# Designing a nanobody against a response regulator receiver and ANTAR domain protein

The surface covered by this nanobody is built from helices and a loop, with acidic side chains lying beside an exposed phenylalanine and several aliphatic residues. It belongs to a response regulator receiver and ANTAR domain protein from Bacillota.

Target sequence: MENILLVVNSDKAKENIVQMLKSNASYKISVSRNCCEASRALVDNIFDLVIINTPLPDEFGSELALNITESTSCGVLLIVKNDLVDEISQIVENAGVFVIGKPISKAMFFQTLKLVSAFHNRISNLKNENDVLKNKIQEIKLVDRAKCVLIEYLNMSENEAHKYIEKQAMNNRLTKVDVANDILKTYDSKVN

Starting nanobody sequence: EVQLVESGGGLVQAGGSLRLSCAASGSNLAESSNRWYRQAPGKQRELVASIIRQGLREYVDSVKGRFTISRDNAENTLYLQMNSLKPEDTAVYYCWDRRGGLIGPGYWGQGTQVTVSS

Computed backbone of the complex, before any changes:
Amino acid sequence: MENILLVVNSDKAKENIVQMLKSNASYKISVSRNCCEASRALVDNIFDLVIINTPLPDEFGSELALNITESTSCGVLLIVKNDLVDEISQIVENAGVFVIGKPISKAMFFQTLKLVSAFHNRISNLKNENDVLKNKIQEIKLVDRAKCVLIEYLNMSENEAHKYIEKQAMNNRLTKVDVANDILKTYDSKVN
Amino acid sequence: EVQLVESGGGLVQAGGSLRLSCAASGSNLAESSNRWYRQAPGKQRELVASIIRQGLREYVDSVKGRFTISRDNAENTLYLQMNSLKPEDTAVYYCWDRRGGLIGPGYWGQGTQVTVSS
Repeated sequence: MENILLVVNSDKAKENIVQMLKSNASYKISVSRNCCEASRALVDNIFDLVIINTPLPDEFGSELALNITESTSCGVLLIVKNDLVDEISQIVENAGVFVIGKPISKAMFFQTLKLVSAFHNRISNLKNENDVLKNKIQEIKLVDRAKCVLIEYLNMSENEAHKYIEKQAMNNRLTKVDVANDILKTYDSKVN
Repeated sequence: EVQLVESGGGLVQAGGSLRLSCAASGSNLAESSNRWYRQAPGKQRELVASIIRQGLREYVDSVKGRFTISRDNAENTLYLQMNSLKPEDTAVYYCWDRRGGLIGPGYWGQGTQVTVSS
């Protein structure tokens, strides 16, 4: 967790929260003063965590928190008046928004940061594993299509087509995907 | 096209009540974020209350306990129940609707006048 967007209207609250963040770790902290600025920053940039100090001048902030969880994989920490914590938590916690009350306890803030960071890391790891698997599936599909072309047009067995692609990749210092693409280009008008 | 039509404004004595309605067409309020704003003469438009599709209702401190935002999803209508009205509540009240995520467009009604006599 490295890039933080802090959404805060008050200079005093901004200084307080920035100071607590800097005492914890070396973060890249960007600041937005209202919902409109935060929304633009989120479209243009990647953040690991968004901290929202409510209320904001253009909206209350709870809606922004929910929209962020729907549109991004960012961790979201929502800071609200203490008497609102229970009500707001009931609605936003199911979306993965973390809520803490004002006045901010340092102990609660750092504890919550640790939980949000752990949650973000787990979600990011699952997303990376999914992307790796998706790429591997696409490679397998491409190689299998090339094998089907070799079987159909050159009368190879599956085992022979498999070994052919391996030998071509090794002999030409190419990946199996590169070899598969070359095979498919050669027979494209006959397959497609 | 989204269209919002406010009604229910008028003249009322301090301590009285009014219920504002905002009928929506071209938008499903159940799937939207909805707000009431107000603008007093010579002042900037200010947020009064909001209700989001998840049901959370929020109010500015000056109206908390006196105003209630609600909506009827079957009639696609947003409401603002205003009780214990004060002269400082005098303003044009606007309903607002937004669908979508971070940068979905917001749509405004034409406004309804509320006047609270002392």

All structures were computed, and the effect of each substitution was judged from a prediction rather than measured. Residues are numbered sequentially along each chain, not by an antibody numbering scheme. Every substitution was made in the binder, on the best design so far.

## Trial 1: Positions 33 and 103

The first trial changed S to Y at position 33 in CDR1 and I to A at position 103 in CDR3. The serine had hydrogen-bonded to target E63, and the isoleucine had rested against target S39 and V43.

The variant ranked far worse, and the starting design was kept. No reliable binding arrangement emerged, and the two substitutions could not be judged separately.

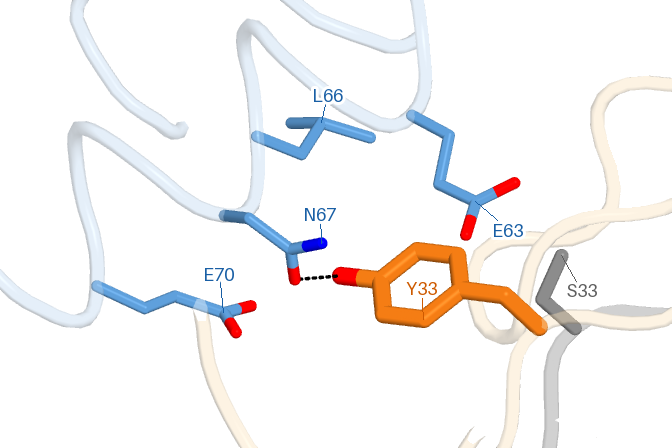
S to Y at position 33 near target E63, L66, N67 and E70, with the old side chain in gray, the new one in orange and target residues in blue. The close-ups each come from a single predicted structure, whose polar contacts are dashed; some don't hold up in repeat predictions, and the text doesn't count them.

## Trial 2: Position 52

In CDR2, I was changed to T at position 52, where the isoleucine had packed against target E63.

Predicted binding was much weaker, and the substitution was dropped. The model could not place the binder confidently. Threonine offers less nonpolar surface, which may have mattered among the neighbors it had in this design.

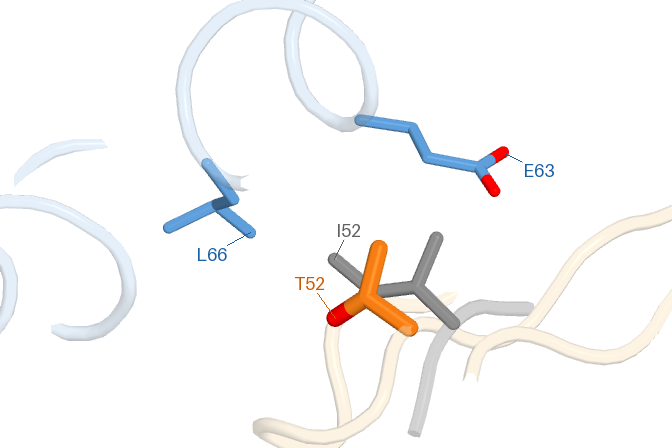
I to T at position 52, beside target E63 and L66.

## Trial 3: Positions 57 and 58

Two CDR2 substitutions came together: R to H at position 57 and E to W at position 58. The arginine had only grazed target E87, whereas the glutamate had lain against target F60 and hydrogen-bonded to S62.

The pair came out far behind in the prediction and was discarded. Its placement was uncertain. Losing the glutamate's hydrogen bond was a plausible cause, although the histidine could not be excluded.

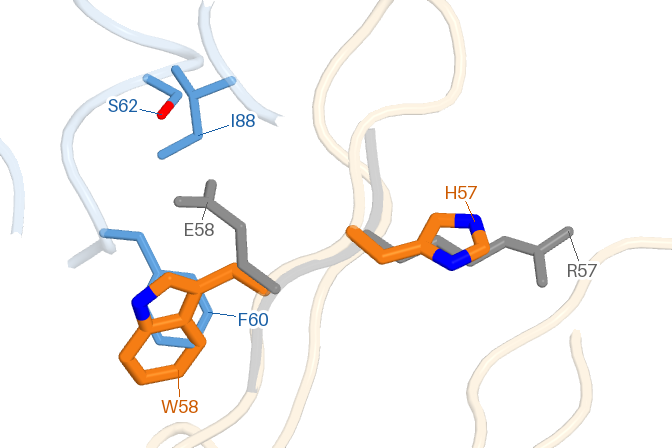
R to H at position 57 and E to W at position 58, overlaid on the earlier design's pose with target F60, S62 and I88.

## Trial 4: Position 35

This trial changed R to N at position 35 in CDR1. The arginine had formed salt bridges with target E59 and E63 and a hydrogen bond to the backbone of D58.

Predicted binding was stronger, and the variant became the best design so far. The asparagine made only marginal contact with target D58 and E59, so its contacts did not explain the gain. Possibly the long arginine had crowded the interface, or its salt bridges had not repaid the cost of shedding water.

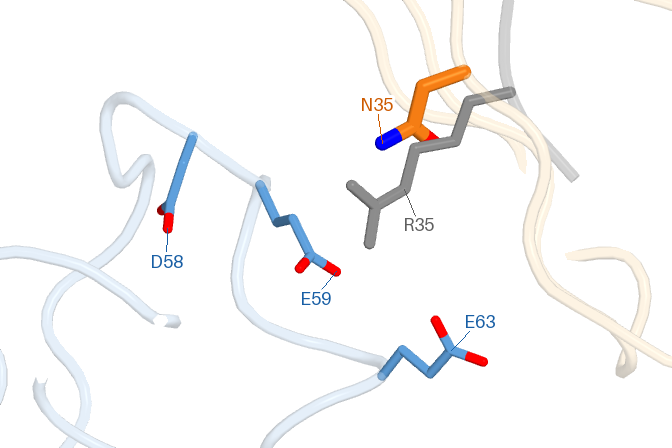
R to N at position 35, with target D58, E59 and E63.

## Trial 5: Position 58

With N35 in place, E was changed to K at position 58. The binder's glutamate had still contacted target F60 and hydrogen-bonded to S62.

The variant was expected to be a much weaker binder and was not kept. It had no dependable docked structure. Lysine cannot accept a hydrogen bond from serine, which suggested that this local pairing mattered more than adding positive charge against an acidic surface.

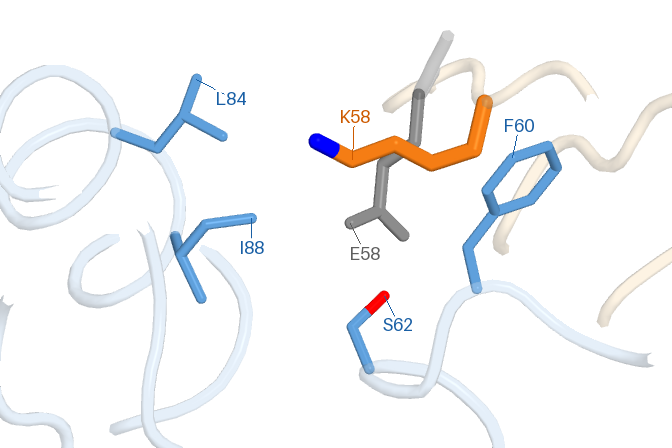
E to K at position 58, among target F60, S62, L84 and I88.

## Trial 6: Positions 33 and 102

The substitutions were S to R at position 33 and L to W at position 102 in CDR3. The serine had hydrogen-bonded to target E63. The leucine had packed against target N67, while its backbone bonded to S39.

This combination ranked far worse and was set aside. The prediction did not settle on a trustworthy complex. Both replacements were larger, and either might have disturbed the fit.

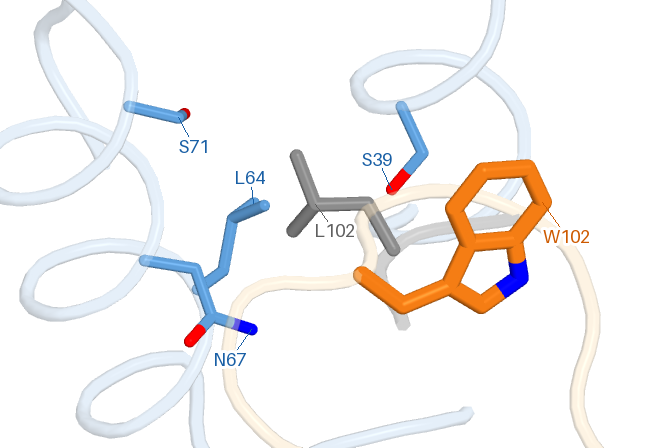
L to W at position 102, near target S39, L64, N67 and S71.

## Trial 7: Position 33

Changing S to A at position 33 removed the hydroxyl that had bonded to target E63.

Predicted binding was essentially unchanged, and the best design so far kept its serine. The alanine packed against target E63, and binder R53 gained a salt bridge to that glutamate. The serine's hydrogen bond thus seemed dispensable, perhaps because the arginine compensated.

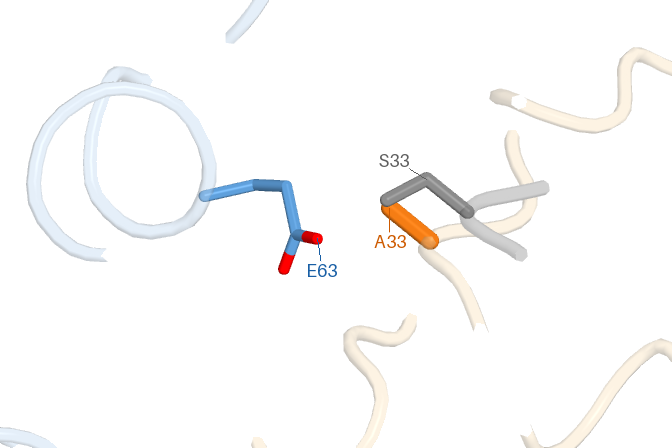
S to A at position 33, next to target E63.

## Trial 8: Positions 52 and 103

This trial changed I to V at position 52 and I to M at position 103. The first isoleucine had touched target E63, and the second S39 and V43.

The variant fell far behind in the prediction and was dropped. The binder's location was left in doubt. Both replacements remained hydrophobic, so shape may have mattered, but neither was tested alone.

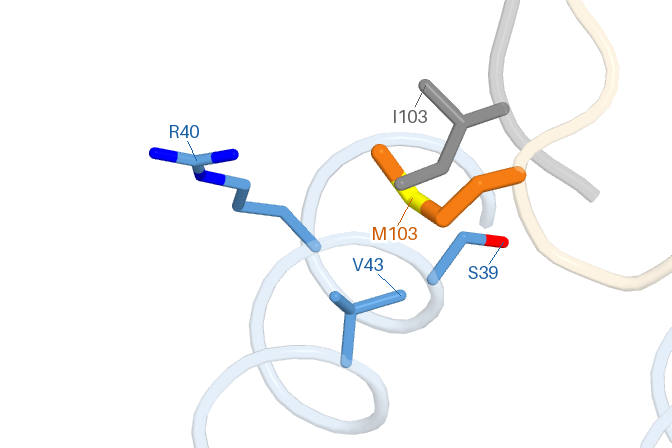
I to M at position 103, with target S39, R40 and V43.

## Trial 9: Positions 52 and 103

The same isoleucines, one against target E63 and the other against S39 and V43, were changed from I to L at position 52 and from I to D at position 103.

The variant ranked about level with the best design so far and did not replace it. The leucine reached target S62 as well as E63, while the aspartate retained only the V43 contact. Binder R53 gained a salt bridge to target E63, and binder L56 lost contact with I88. Gains and losses may have canceled, and position 103 apparently did not have to be hydrophobic.

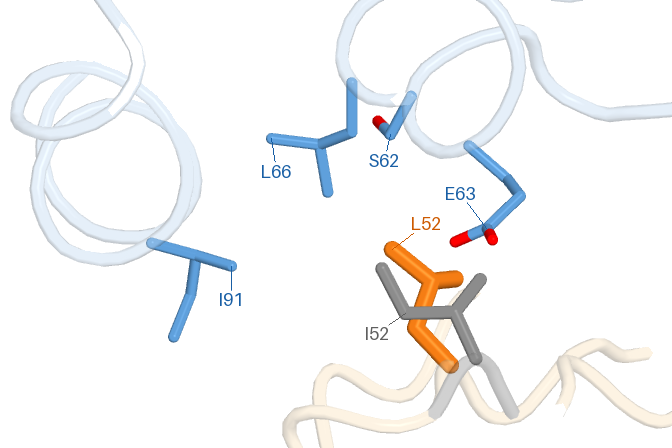
I to L at position 52, among target S62, E63, L66 and I91.

## Trial 10: Positions 50 and 56

In CDR2, S was changed to A at position 50 and L to T at position 56. The serine had rested on target F60, and the leucine against E87, I88 and I91.

Predicted binding was much weaker, so neither was carried forward. No convincing pose was obtained. A shorter, polar threonine would probably cover the two target isoleucines poorly, though the alanine could also have contributed.

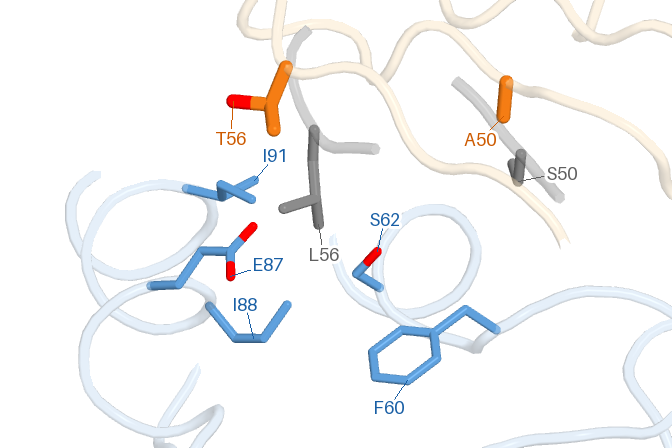
S to A at position 50 and L to T at position 56, with target F60, S62, E87, I88 and I91.

## Trial 11: Positions 59 and 98

Here Y was changed to R at position 59 in CDR2 and R to K at position 98 in CDR3. The tyrosine had just brushed target F60, while the arginine had formed salt bridges with both E59 and E63.

The pair ranked worse and was not kept. Binder R59 likewise scarcely reached target F60, and K98 paired only with target E59. Arginine's broad guanidinium group can span two carboxylates more readily than lysine's amine, a possible explanation that the paired substitutions left unproven.

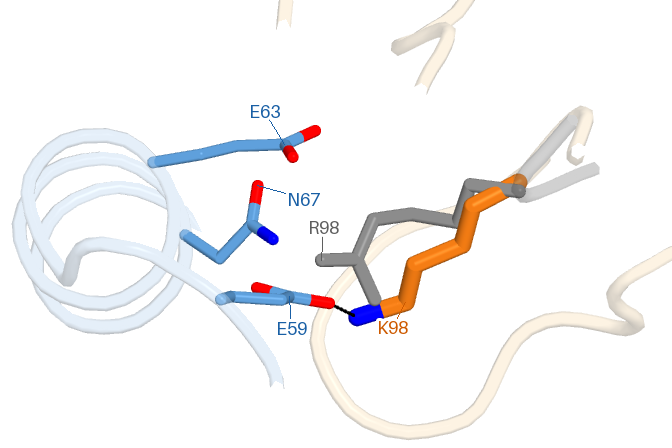
R to K at position 98, near target E59, E63 and N67.

## Trial 12: Positions 52 and 58

This trial combined I to L at position 52 with E to D at position 58. The isoleucine had touched target E63, and the glutamate had engaged F60 and S62.

The result was expected to be a far weaker binder and was discarded. Its docking was unreliable. Because the leucine had been tolerated in trial 9, albeit with another partner, suspicion fell on the aspartate. It preserves the charge but may have been too short to reach target S62.

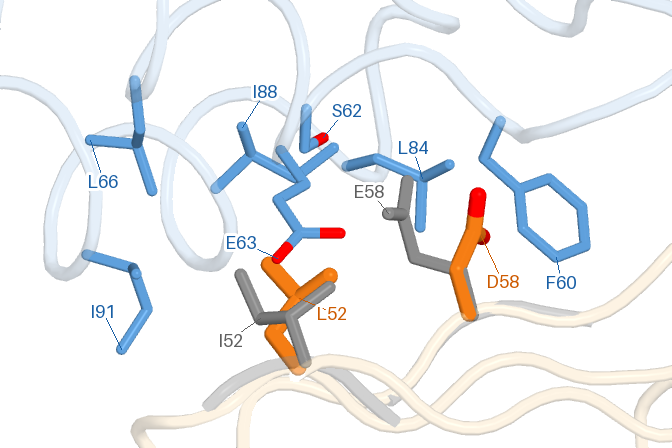
I to L at position 52 and E to D at position 58, overlaid on the earlier design's pose with target F60, S62, E63, L66, L84, I88 and I91.

## Trial 13: Position 50

A single substitution changed S to V at position 50, where the serine had lain against target F60.

The variant came out far behind in the prediction, and the serine stayed. The model found no secure placement. Valine branches close to the backbone, and bulk at that point may have crowded the phenylalanine or neighboring binder residues.

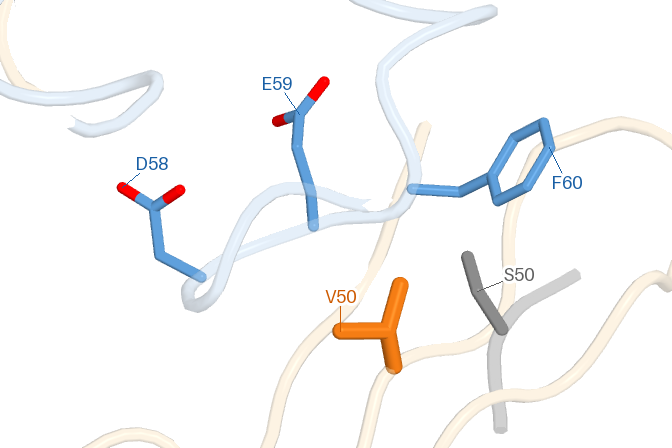
S to V at position 50, beside target D58, E59 and F60.

## Trial 14: Positions 33 and 53

The substitutions were S to N at position 33 and R to M at position 53 in CDR2. The serine had bonded to target E63, and the arginine had formed a salt bridge with E70.

Predicted binding was far weaker, and both were dropped. No confident complex resulted. Methionine cannot replace the arginine's charge, which made it a reasonable suspect, although the asparagine was never tested alone.

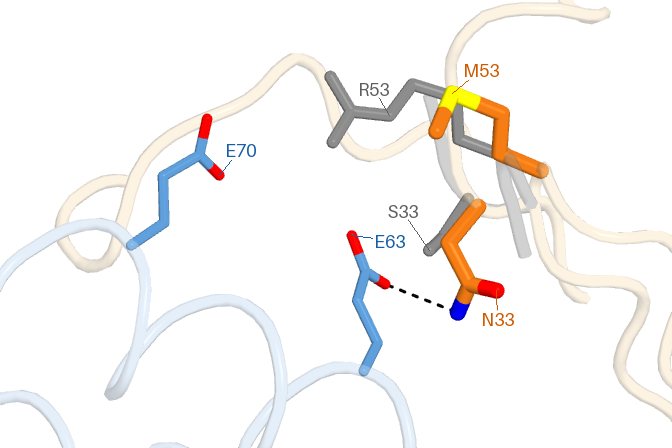
S to N at position 33 and R to M at position 53, with target E63 and E70.

## Trial 15: Positions 33 and 52

This trial changed S to Y at position 33 and I to T at position 52. Both old residues had contacted target E63, the serine by a hydrogen bond and the isoleucine by packing.

The pair came out ahead in the prediction and became the best design so far. The tyrosine hydrogen-bonded to target E59 and packed against E59 and E63, while the threonine maintained contact with E63. Binder R53 also engaged target E63 through packing, a salt bridge and a backbone hydrogen bond.

Both substitutions had appeared in much poorer variants, in trials 1 and 2, when the binder still carried R35. The smaller N35 and T52 may have made room for the ring, which in turn may have filled the space they left.

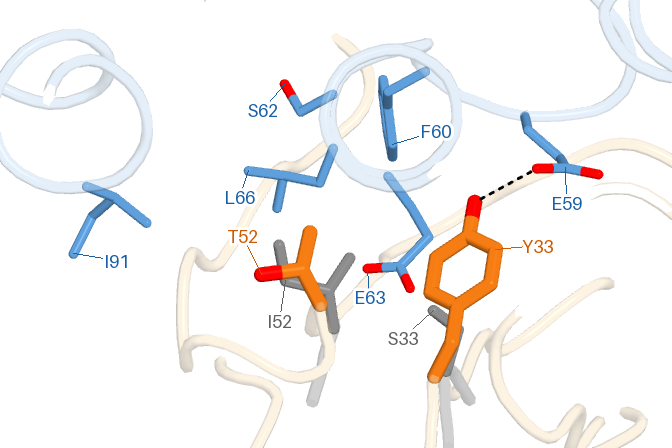
S to Y at position 33 and I to T at position 52, with target E59, F60, S62, E63, L66 and I91.

## Trial 16: Positions 50 and 52

On that design, S was changed to Q at position 50 and T to G at position 52. The serine had packed against target F60, and the threonine against E63.

The variant was expected to be a stronger binder and was carried forward. The glutamine kept contact with target F60, while the glycine hardly reached E63. Binder W96 gained packing against target E59, and binder R53 exchanged its packing on E63 for a hydrogen bond to that residue's backbone. Binder Q54 lost contact with target L66, and binder L102 lost its backbone bond to S39.

Glutamine, unlike valine, is unbranched near the backbone, and the glycine may have freed space for it. Neither substitution could be credited alone.

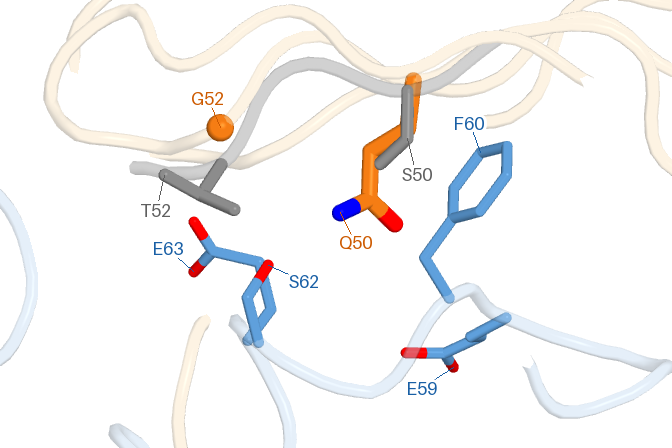
S to Q at position 50 and T to G at position 52, with target E59, F60, S62 and E63.

## The resulting design

The design from trial 16 was the overall best. It ranked far better than the start and had a confidently predicted interface. Its net substitutions were S to Y at position 33, R to N at position 35, S to Q at position 50 and I to G at position 52.

Final nanobody sequence: EVQLVESGGGLVQAGGSLRLSCAASGSNLAESYNNWYRQAPGKQRELVAQIGRQGLREYVDSVKGRFTISRDNAENTLYLQMNSLKPEDTAVYYCWDRRGGLIGPGYWGQGTQVTVSS

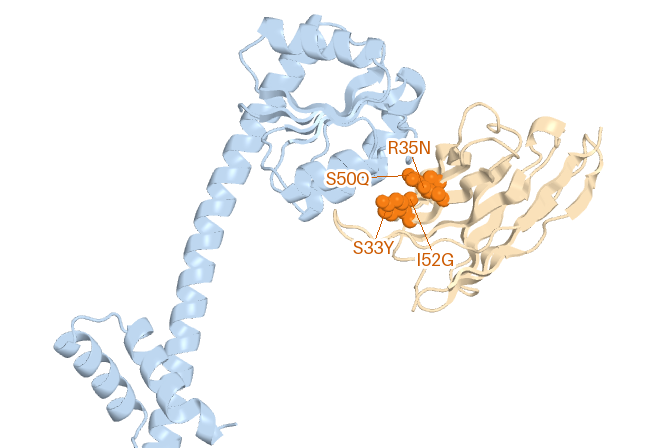
The whole final complex, with the target in pale blue, the binder in pale orange and the side chains that differ from the start as orange spheres.

## What this target wants from a binder

Around target E59 and E63, the predictions favored a mixture of aromatic packing and well-placed charge. Binder Y33 and W96 lay against E59, and Y33 hydrogen-bonded to E59 and N67. Binder R53 formed salt bridges with both E63 and E70. More positive charge was not automatically helpful, since asparagine was preferred to arginine at position 35.

Target F60 was surrounded by binder L47, Q50, E58 and V60. Glutamate at position 58, which also bonded to target S62, appeared especially worth preserving, because every variant that replaced it ranked far worse. Leucines suited the flanks, with binder L56 on target I88 and I91 and binder L102 against L42, I68 and their neighbors. Position 103 appeared less dependent on a hydrophobic side chain.

The predictions argued against lysine at position 58 and valine at position 50. Less directly, they discouraged shortening position 58 or 56, removing the charge at 53, using lysine at 98 and enlarging 102. Positions 33, 35, 50 and 52 were best treated as a group: the predictions favored longer side chains at 33 and 50 in the company of smaller ones at 35 and 52.